Student: The target is a tetratricopeptide repeat protein from Steroidobacter: MPEPVPAPVVREPTLSPASRALVNQAQIQLQSKNYPVAASSIERALRIEPGNPLLWIELGKVRQAEGNYVQAENMGRKAASMSVNAPRANSAAWSLIAESLRARGKNVQAREAELRAQGVR

The starting binder is a nanobody: QVQLQESGGGLVQAGGSLRLSCAASRSTSDFSLMNWYRQPPGMQRELVATIANDGTTYYADSVKGRFTISRDRARNTVYLQMNSLKPEDTGVYYCNANPNDIFSIRSKRYWGQGTQVTVSS

Modelled complex:
Amino acid sequence: MPEPVPAPVVREPTLSPASRALVNQAQIQLQSKNYPVAASSIERALRIEPGNPLLWIELGKVRQAEGNYVQAENMGRKAASMSVNAPRANSAAWSLIAESLRARGKNVQAREAELRAQGVR
Amino acid sequence: QVQLQESGGGLVQAGGSLRLSCAASRSTSDFSLMNWYRQPPGMQRELVATIANDGTTYYADSVKGRFTISRDRARNTVYLQMNSLKPEDTGVYYCNANPNDIFSIRSKRYWGQGTQVTVSS
């Protein structure tokens, strides 16, 4: 019996059309600094696709813009746990974690997160 | 590298109309959002209108019903039709684009150089 071809399966997430519309709405609201409405749009998308790391990253970007760096880091870590087989999404998650840690003055931890974002891990 | 070039500004009497154009150096489909901002004299830049890659539009309350954003994909150009102009519409109008990069937490936003709009009473 021949063995399966051992190719790495990279499964980068995408946004469904409904989630893309909600992300666009959130980005518009972020530009107007309306953080509660921006977050609400992403949370609606998460109710549709709770396992999509891109949506956790988008919510983390909202938290970062409003200065809630603890929540931004938490959402980055959630996205990182969901993106083991998605190198681009995983890198974005670790970049969010790193920026959030650096904003809080946790520079050693931020450096480690930056290395993970670069794929050193 | 994206270049945005605004045109169509000028001096107009109150109640008049102007059409601004923003020519992009690449396909406008490559952007999640195309935006018009304005900077009134002595004030901060403010969002005026947005068109998303799915065609959805957004307008600031101060311009709703008077301004229309549109896109010509063949010419890589976004327009702002400004009707019933008021003196408070005076300012430098900037074209701005958000790249369609769902894996970046800090998407580089592209700005044009601006075009002056002056509405005399």
């Amino acid at each position: 019996m021949p063995e399966p071809v051992p190719a790495p399966v990279v499964r980068e997430p995408t946004l469904s059309p409904a989630s893309r519309a909600l992300v666009n709405q959130a980005q518009i609201q972020l530009q107007s600094k309306n953080y509660p409405v921006a977050a609400s749009s992403i949370e609606r998308a998460l109710r549709i696709e709770p396992g999509n790391p891109l949506l956790w990253i988008e919510l983390g970007k909202v938290r970062q813009a409003e200065g809630n760096y603890v929540q931004a880091e938490n959402m980055g870590r959630k996205a990182a746990s969901m993106s083991v087989n998605a190198p681009r999404a995983n890198s974005a998650a670790w970049s969010l974690i790193a920026e959030s840690l650096r904003a809080r003055g946790k520079n050693v931890q931020a450096r480690e997160a930056e290395l993970r974002a670069q794929g050193v891990r | 590298q994206v270049q945005l070039q605004e045109s169509g500004g000028g001096l107009v009497q109150a109640g008049g109309s102007l059409r601004l154009s923003c020519a992009a150096s690449r396909s406008t489909s490559d952007f999640s959002l195309m935006n018009w901002y304005r900077q009134p004299p002595g004030m901060q830049r403010e969002l005026v209108a947005t068109i998303a890659n799915d065609g959805t539009t957004y307008y600031a309350d101060s311009v709703k019903g008077r301004f229309t954003i549109s896109r010509d994909r063949a010419r890589n150009t976004v327009y702002l039709q400004m009707n019933s102009l008021k003196p408070e519409d005076t300012g430098v109008y900037y074209c701005n684009a958000n790249p369609n990069d769902i894996f970046s937490i800090r998407s580089k936003r592209y700005w044009g150089q601006g075009t002056q709009v002056t509405v005399s009473s």

Where do they meet?

Tutor: Mostly along the target's helices. Binder Leu33 lies against target Asn24, Gln27 and Ile28, while binder Asn35, Asn98 and Arg109 hydrogen-bond to target Gln31. The CDR3 loop also covers target Leu54, Lys61 and a stretch from Arg88 to Glu99. Numbering is sequential along each chain, not by an antibody scheme. All structures and binding effects here are computed, not measured.

Student: What happens to binding with leucine 33 to isoleucine plus asparagine 35 to histidine, in CDR1?

Tutor: It likely drops sharply. No reliable bound arrangement emerges, so there are no new contacts to compare with the old packing and hydrogen bond, and this pair alone cannot show which edit is responsible. The starting design remains our reference, the best so far, on which each variant is built.

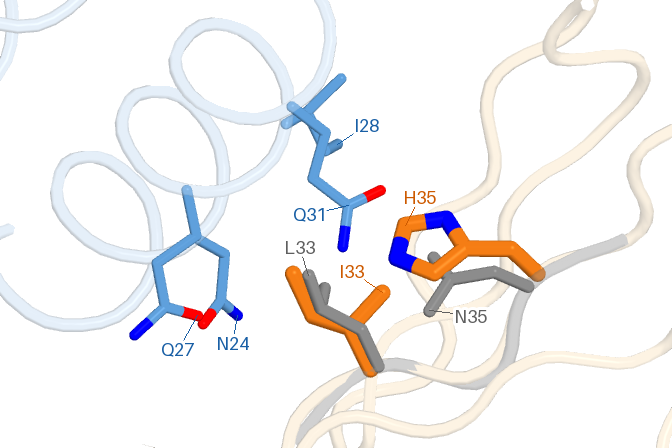
Leucine 33 to isoleucine and asparagine 35 to histidine, with old side chains gray, new ones orange, and target Asn24, Gln27, Ile28 and Gln31 blue. Each close-up shows one of several predicted models, with close polar atoms joined by dashes; the text follows the consensus of the predictions, so the two can differ.

Student: Tell me whether alanine 52 to glycine, in CDR2, raises binding.

Tutor: It does, by prediction. Ala52 rests against target Asn24. Glycine hardly reaches it, but binder Asp54 gains a hydrogen bond there. Removing the methyl group may let the loop settle differently around Asn24. This variant becomes the reference.

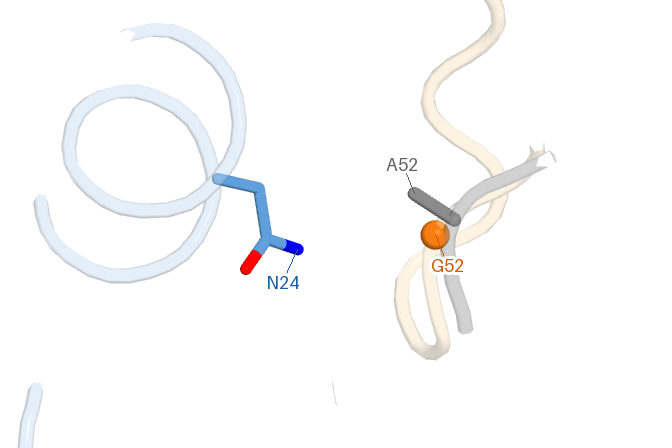
Alanine 52 to glycine, beside target Asn24.

Student: Does isoleucine 105 to lysine with arginine 106 to isoleucine, in CDR3, give the target a stronger partner?

Tutor: No, a much weaker one is predicted. Ile105 nestles among target Lys61, Ala92, Ser95, Leu96 and Glu99, whereas lysine only grazes Glu99. Ile106 leans on Lys61 but cannot replace arginine's salt bridge to Glu99. Neighboring contacts shift too. Losing both nonpolar packing and a charge pair probably explains the drop.

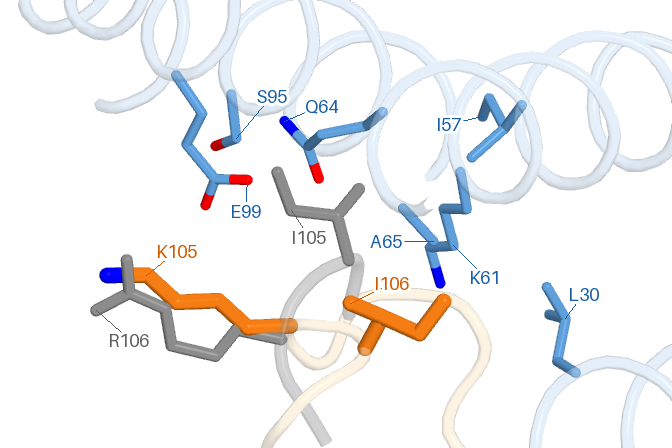
Isoleucine 105 to lysine and arginine 106 to isoleucine, with target residues including Lys61, Ser95 and Glu99.

Student: Can asparagine 53 to isoleucine, in CDR2, out-bind the reference?

Tutor: No, it is expected to fall short. Asn53 hydrogen-bonds to target Asn24, while isoleucine, lacking a polar side chain, finds no lasting contact. The bond from binder Asn35 to target Gln31 also disappears, suggesting that the disturbance spreads.

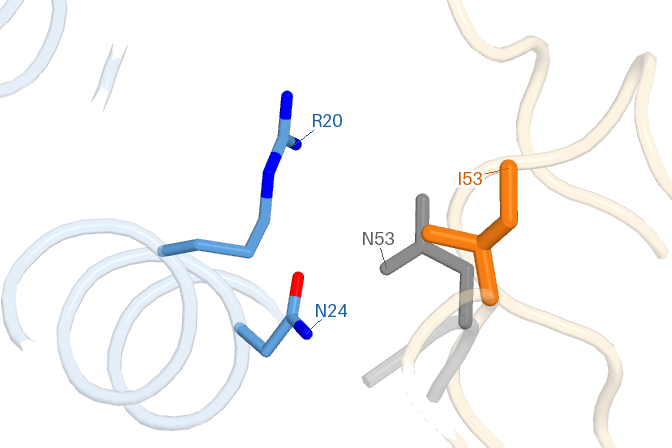
Asparagine 53 to isoleucine, near target Arg20 and Asn24.

Student: How does binding respond to leucine 33 to glutamine plus arginine 106 to lysine?

Tutor: It likely falls a long way, and the complex cannot be placed with confidence. Glutamine puts a polar amide where leucine meets target Ile28. Lysine keeps the charge that pairs with target Glu99, but has less reach. Either edit could contribute.

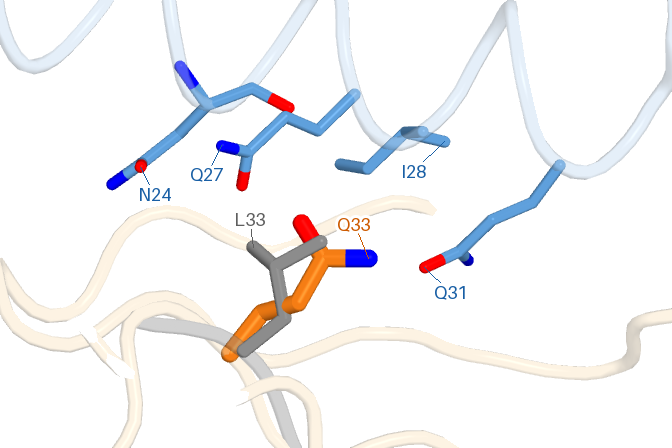
Leucine 33 to glutamine, overlaid on the reference's pose beside target Asn24, Gln27, Ile28 and Gln31.

Student: Does serine 32 to asparagine, in CDR1, raise binding?

Tutor: It doesn't; it lowers predicted binding. Serine hydrogen-bonds to target Gln27, and asparagine bonds to both Gln27 and Arg20. The contacts don't explain the loss, but they show that an added hydrogen bond need not be a gain.

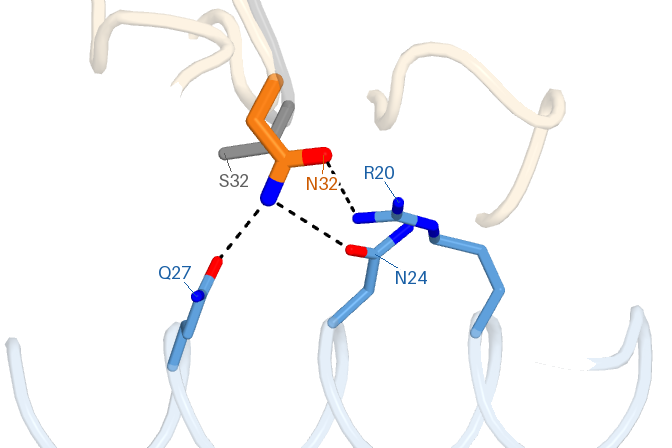
Serine 32 to asparagine, with target Arg20, Asn24 and Gln27.

Student: Could you check whether leucine 33 to arginine makes a stronger partner?

Tutor: It makes a far weaker one in the prediction, with no dependable bound structure. Leucine fits against target Asn24, Gln27 and Ile28. That uncharged patch probably offers a long, charged side chain little in return for shedding its water.

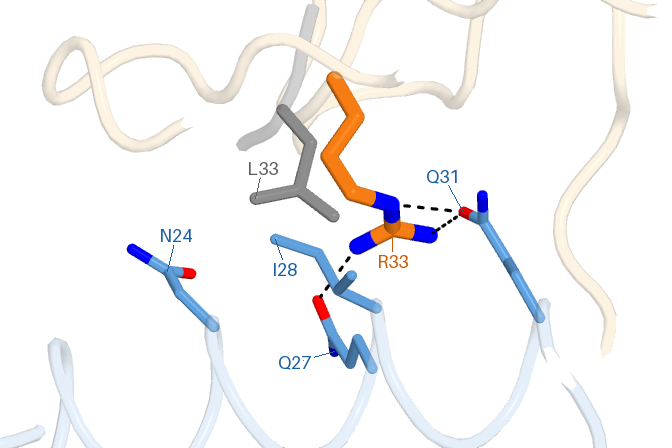
Leucine 33 to arginine, with target Asn24, Gln27, Ile28 and Gln31.

Student: Can leucine 33 to isoleucine, alone, beat the reference?

Tutor: No, it likely falls far short, again without a trustworthy placement. So this edit is damaging even without histidine at 35. Isoleucine matches leucine in size and is also nonpolar, but branches nearer the backbone, suggesting that the patch around target Ile28 is selective about shape.

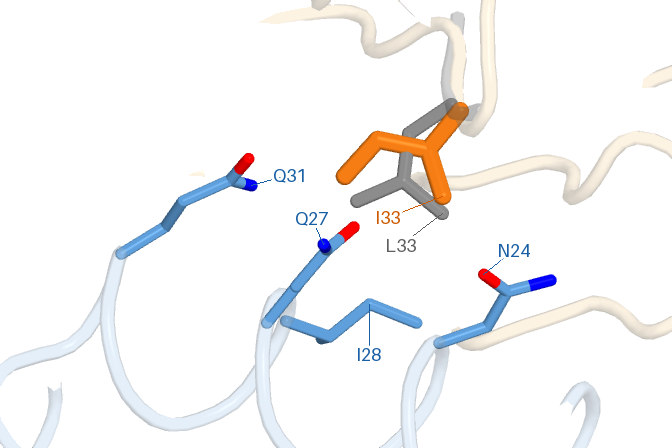
Leucine 33 to isoleucine, superimposed on the reference's pose near target Asn24, Gln27, Ile28 and Gln31.

Student: What happens with asparagine 98 to aspartate, in CDR3?

Tutor: Binding likely goes down steeply. Asn98 hydrogen-bonds to target Gln31, while the variant has no convincing docked arrangement. Aspartate has a similar shape but loses the amide's hydrogen-bond donor and adds a negative charge, either of which might upset the bonding around Gln31.

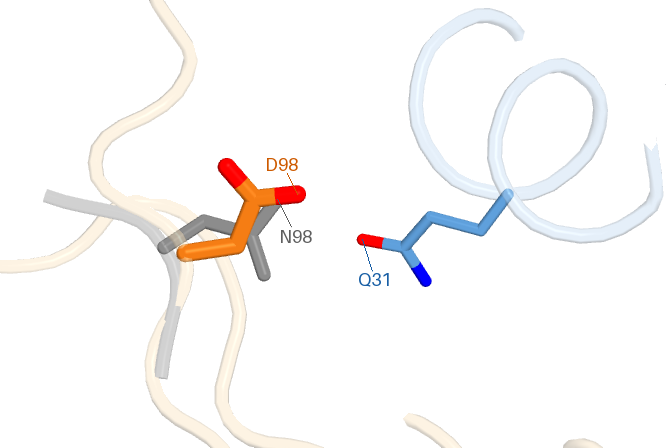
Asparagine 98 to aspartate, laid over the reference's pose beside target Gln31.

Student: Say whether serine 107 to proline, in CDR3, raises binding.

Tutor: It does, as modelled. Neither residue keeps a contact with the target, so the interface offers no direct explanation. Proline restricts the backbone and may help hold the loop in a useful shape. It joins Gly52 in the reference.

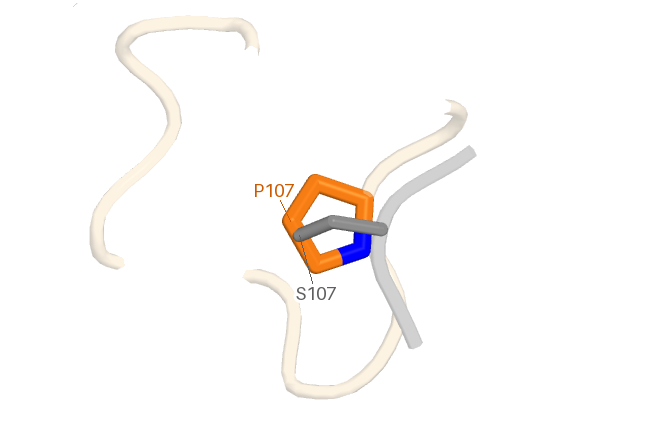
Serine 107 to proline, with no target residue near enough to draw.

Student: Would serine 32 to glycine in CDR1, with aspartate 54 to serine in CDR2, give a stronger partner?

Tutor: No, a weaker one is expected. In the current reference, Ser32 only brushes target Asn24 and Gln27, and glycine retains just the touch on Asn24. Ser54 keeps hydrogen bonding to Asn24, adds a backbone bond, and packs against it and target Ala21. Other contacts appear, but binder Leu33, Phe103 and Ile105 lose their packing on target Asn24, Glu12 and Ala92, respectively. Those losses may outweigh the gains.

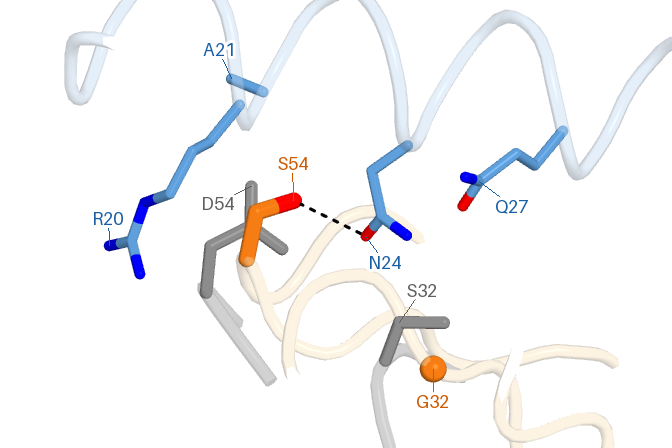
Serine 32 to glycine and aspartate 54 to serine, with target Arg20, Ala21, Asn24 and Gln27.

Student: Can asparagine 100 to tryptophan, in CDR3, outdo the reference?

Tutor: No, its computed binding is lower. A hydrogen bond to target Arg20 gives way to packing against that residue, and binder Asn53 loses its bond to target Asn24. The bulky ring apparently does not repay those polar contacts.

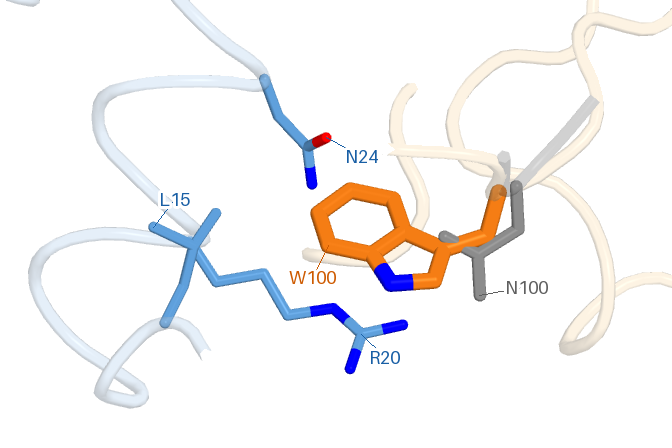
Asparagine 100 to tryptophan, near target Leu15, Arg20 and Asn24.

Student: Where does binding go with serine 104 to glycine, in the same loop?

Tutor: Likely down. Ser104 by now only skims target Lys61. Glycine makes a backbone hydrogen bond to it, but binder Ile105 loses its packing there. That trade, or a floppier loop, could be the cost.

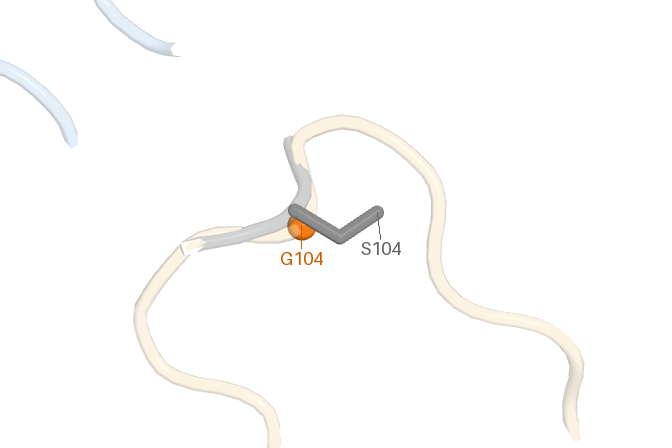
Serine 104 to glycine, with no target residue within drawing range.

Student: Do isoleucine 102 to tyrosine and isoleucine 105 to valine, both in CDR3, raise binding?

Tutor: Together they do, according to the prediction. Ile102 sits against target Leu54, whereas tyrosine lies against Leu15, Arg20 and Val23 and hydrogen-bonds to Asn24. The smaller Val105 keeps target Ala92, Ser95 and Leu96 but gives up Lys61 and Glu99. Binder Asn53 and Asp54 lose their bonds to Asn24, and framework Leu47 gains packing on target Gln31. A ring with a polar tip plausibly suits this mixed surface, though neither edit can be credited alone. Both enter the reference.

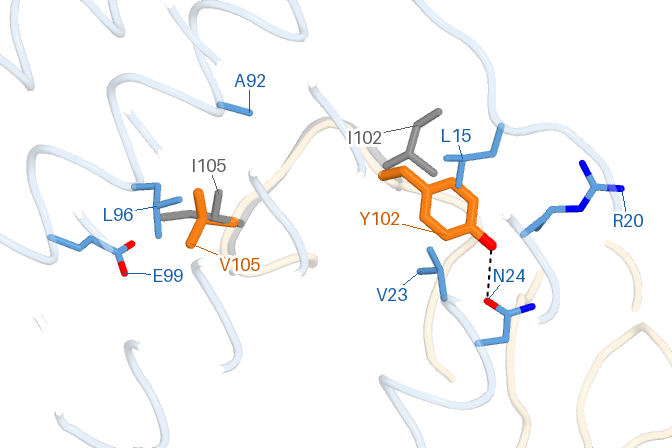
Isoleucine 102 to tyrosine and isoleucine 105 to valine, with target Leu15, Arg20, Val23, Asn24, Ala92, Leu96 and Glu99.

Student: Does the target get a stronger partner from asparagine 98 to glutamine?

Tutor: No, likely a weaker one. The longer amide bonds to target Gln27 instead of Gln31. Binder Thr56 gains packing on target Ile28, and binder Ser104 a backbone bond to target Lys61, but these seemingly do not compensate. Reach appears to matter here as well as chemistry.

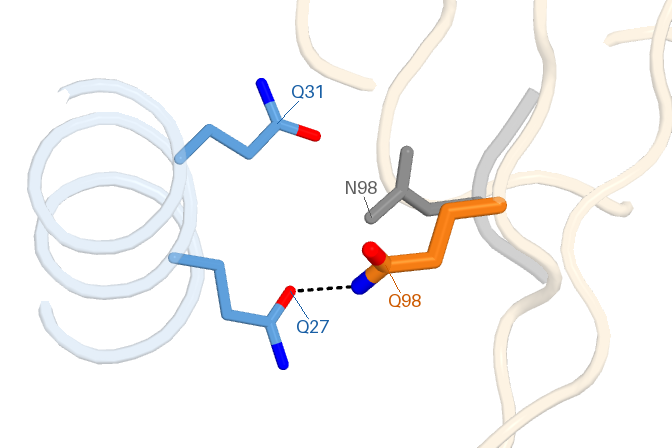
Asparagine 98 to glutamine, beside target Gln27 and Gln31.

Student: Can proline 99 to leucine, in CDR3, out-bind the reference?

Tutor: No, it is predicted to fall short. Neither residue holds on to the target, yet contacts change elsewhere. Binder Asp101 gains a salt bridge to target Arg88, and binder Asn53 and Ser104 gain hydrogen bonds, while binder Leu47 loses its packing on target Gln31 and binder Arg109 its hydrogen bond there. Proline may shape the loop to favor those Gln31 contacts.

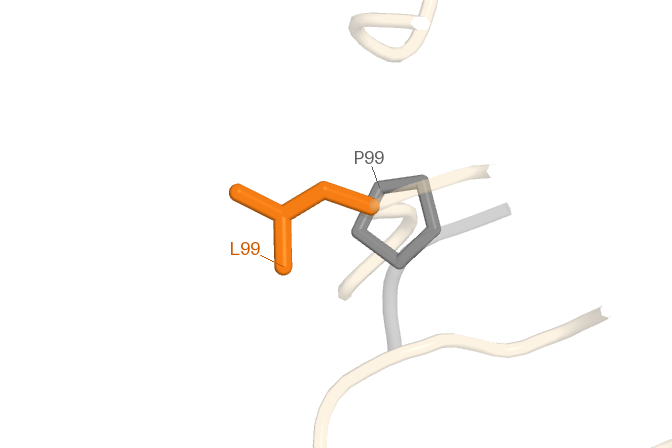
Proline 99 to leucine, with no target residue close enough to show.

Student: Which design comes out best overall?

Tutor: The one carrying alanine 52 to glycine, isoleucine 102 to tyrosine, isoleucine 105 to valine and serine 107 to proline. It is predicted to bind far better than the start, with a confidently modelled interface.

Its sequence is: QVQLQESGGGLVQAGGSLRLSCAASRSTSDFSLMNWYRQPPGMQRELVATIGNDGTTYYADSVKGRFTISRDRARNTVYLQMNSLKPEDTGVYYCNANPNDYFSVRPKRYWGQGTQVTVSS

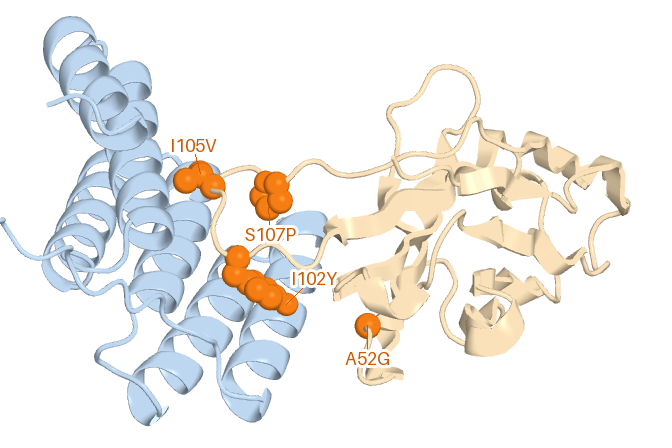
The whole final complex, with the target pale blue, the binder pale orange and side chains that differ from the start as orange spheres.

Student: So what does this target want from a binder?

Tutor: The predictions favor leucine at binder position 33, against target Asn24, Gln27 and Ile28, with binder Thr50 and Tyr58 also covering Ile28. They favor surrounding target Gln31 with hydrogen bonds from Asn35, Asn98 and Arg109 and packing from Leu47, with a short, neutral amide at 98.

Along CDR3, they favor aromatic Tyr102 by target Leu15, Arg20 and Val23, paired with nonpolar Val105 on target Ala92, Ser95 and Leu96. The best design also keeps Phe103 against target Glu12, Pro13, Leu54, Arg88 and Ala89, and positively charged Arg106 opposite target Glu99. Glycine at 52 and prolines at 99 and 107 are preferred, perhaps for loop shape.

They weigh most heavily against isoleucine or arginine at 33, aspartate at 98, and lysine at 105 combined with isoleucine at 106. They also disfavor bulky nonpolar replacements for Asn53 and Asn100, and several variants that add contacts still fare worse, so a new contact alone is a poor reason to keep an edit.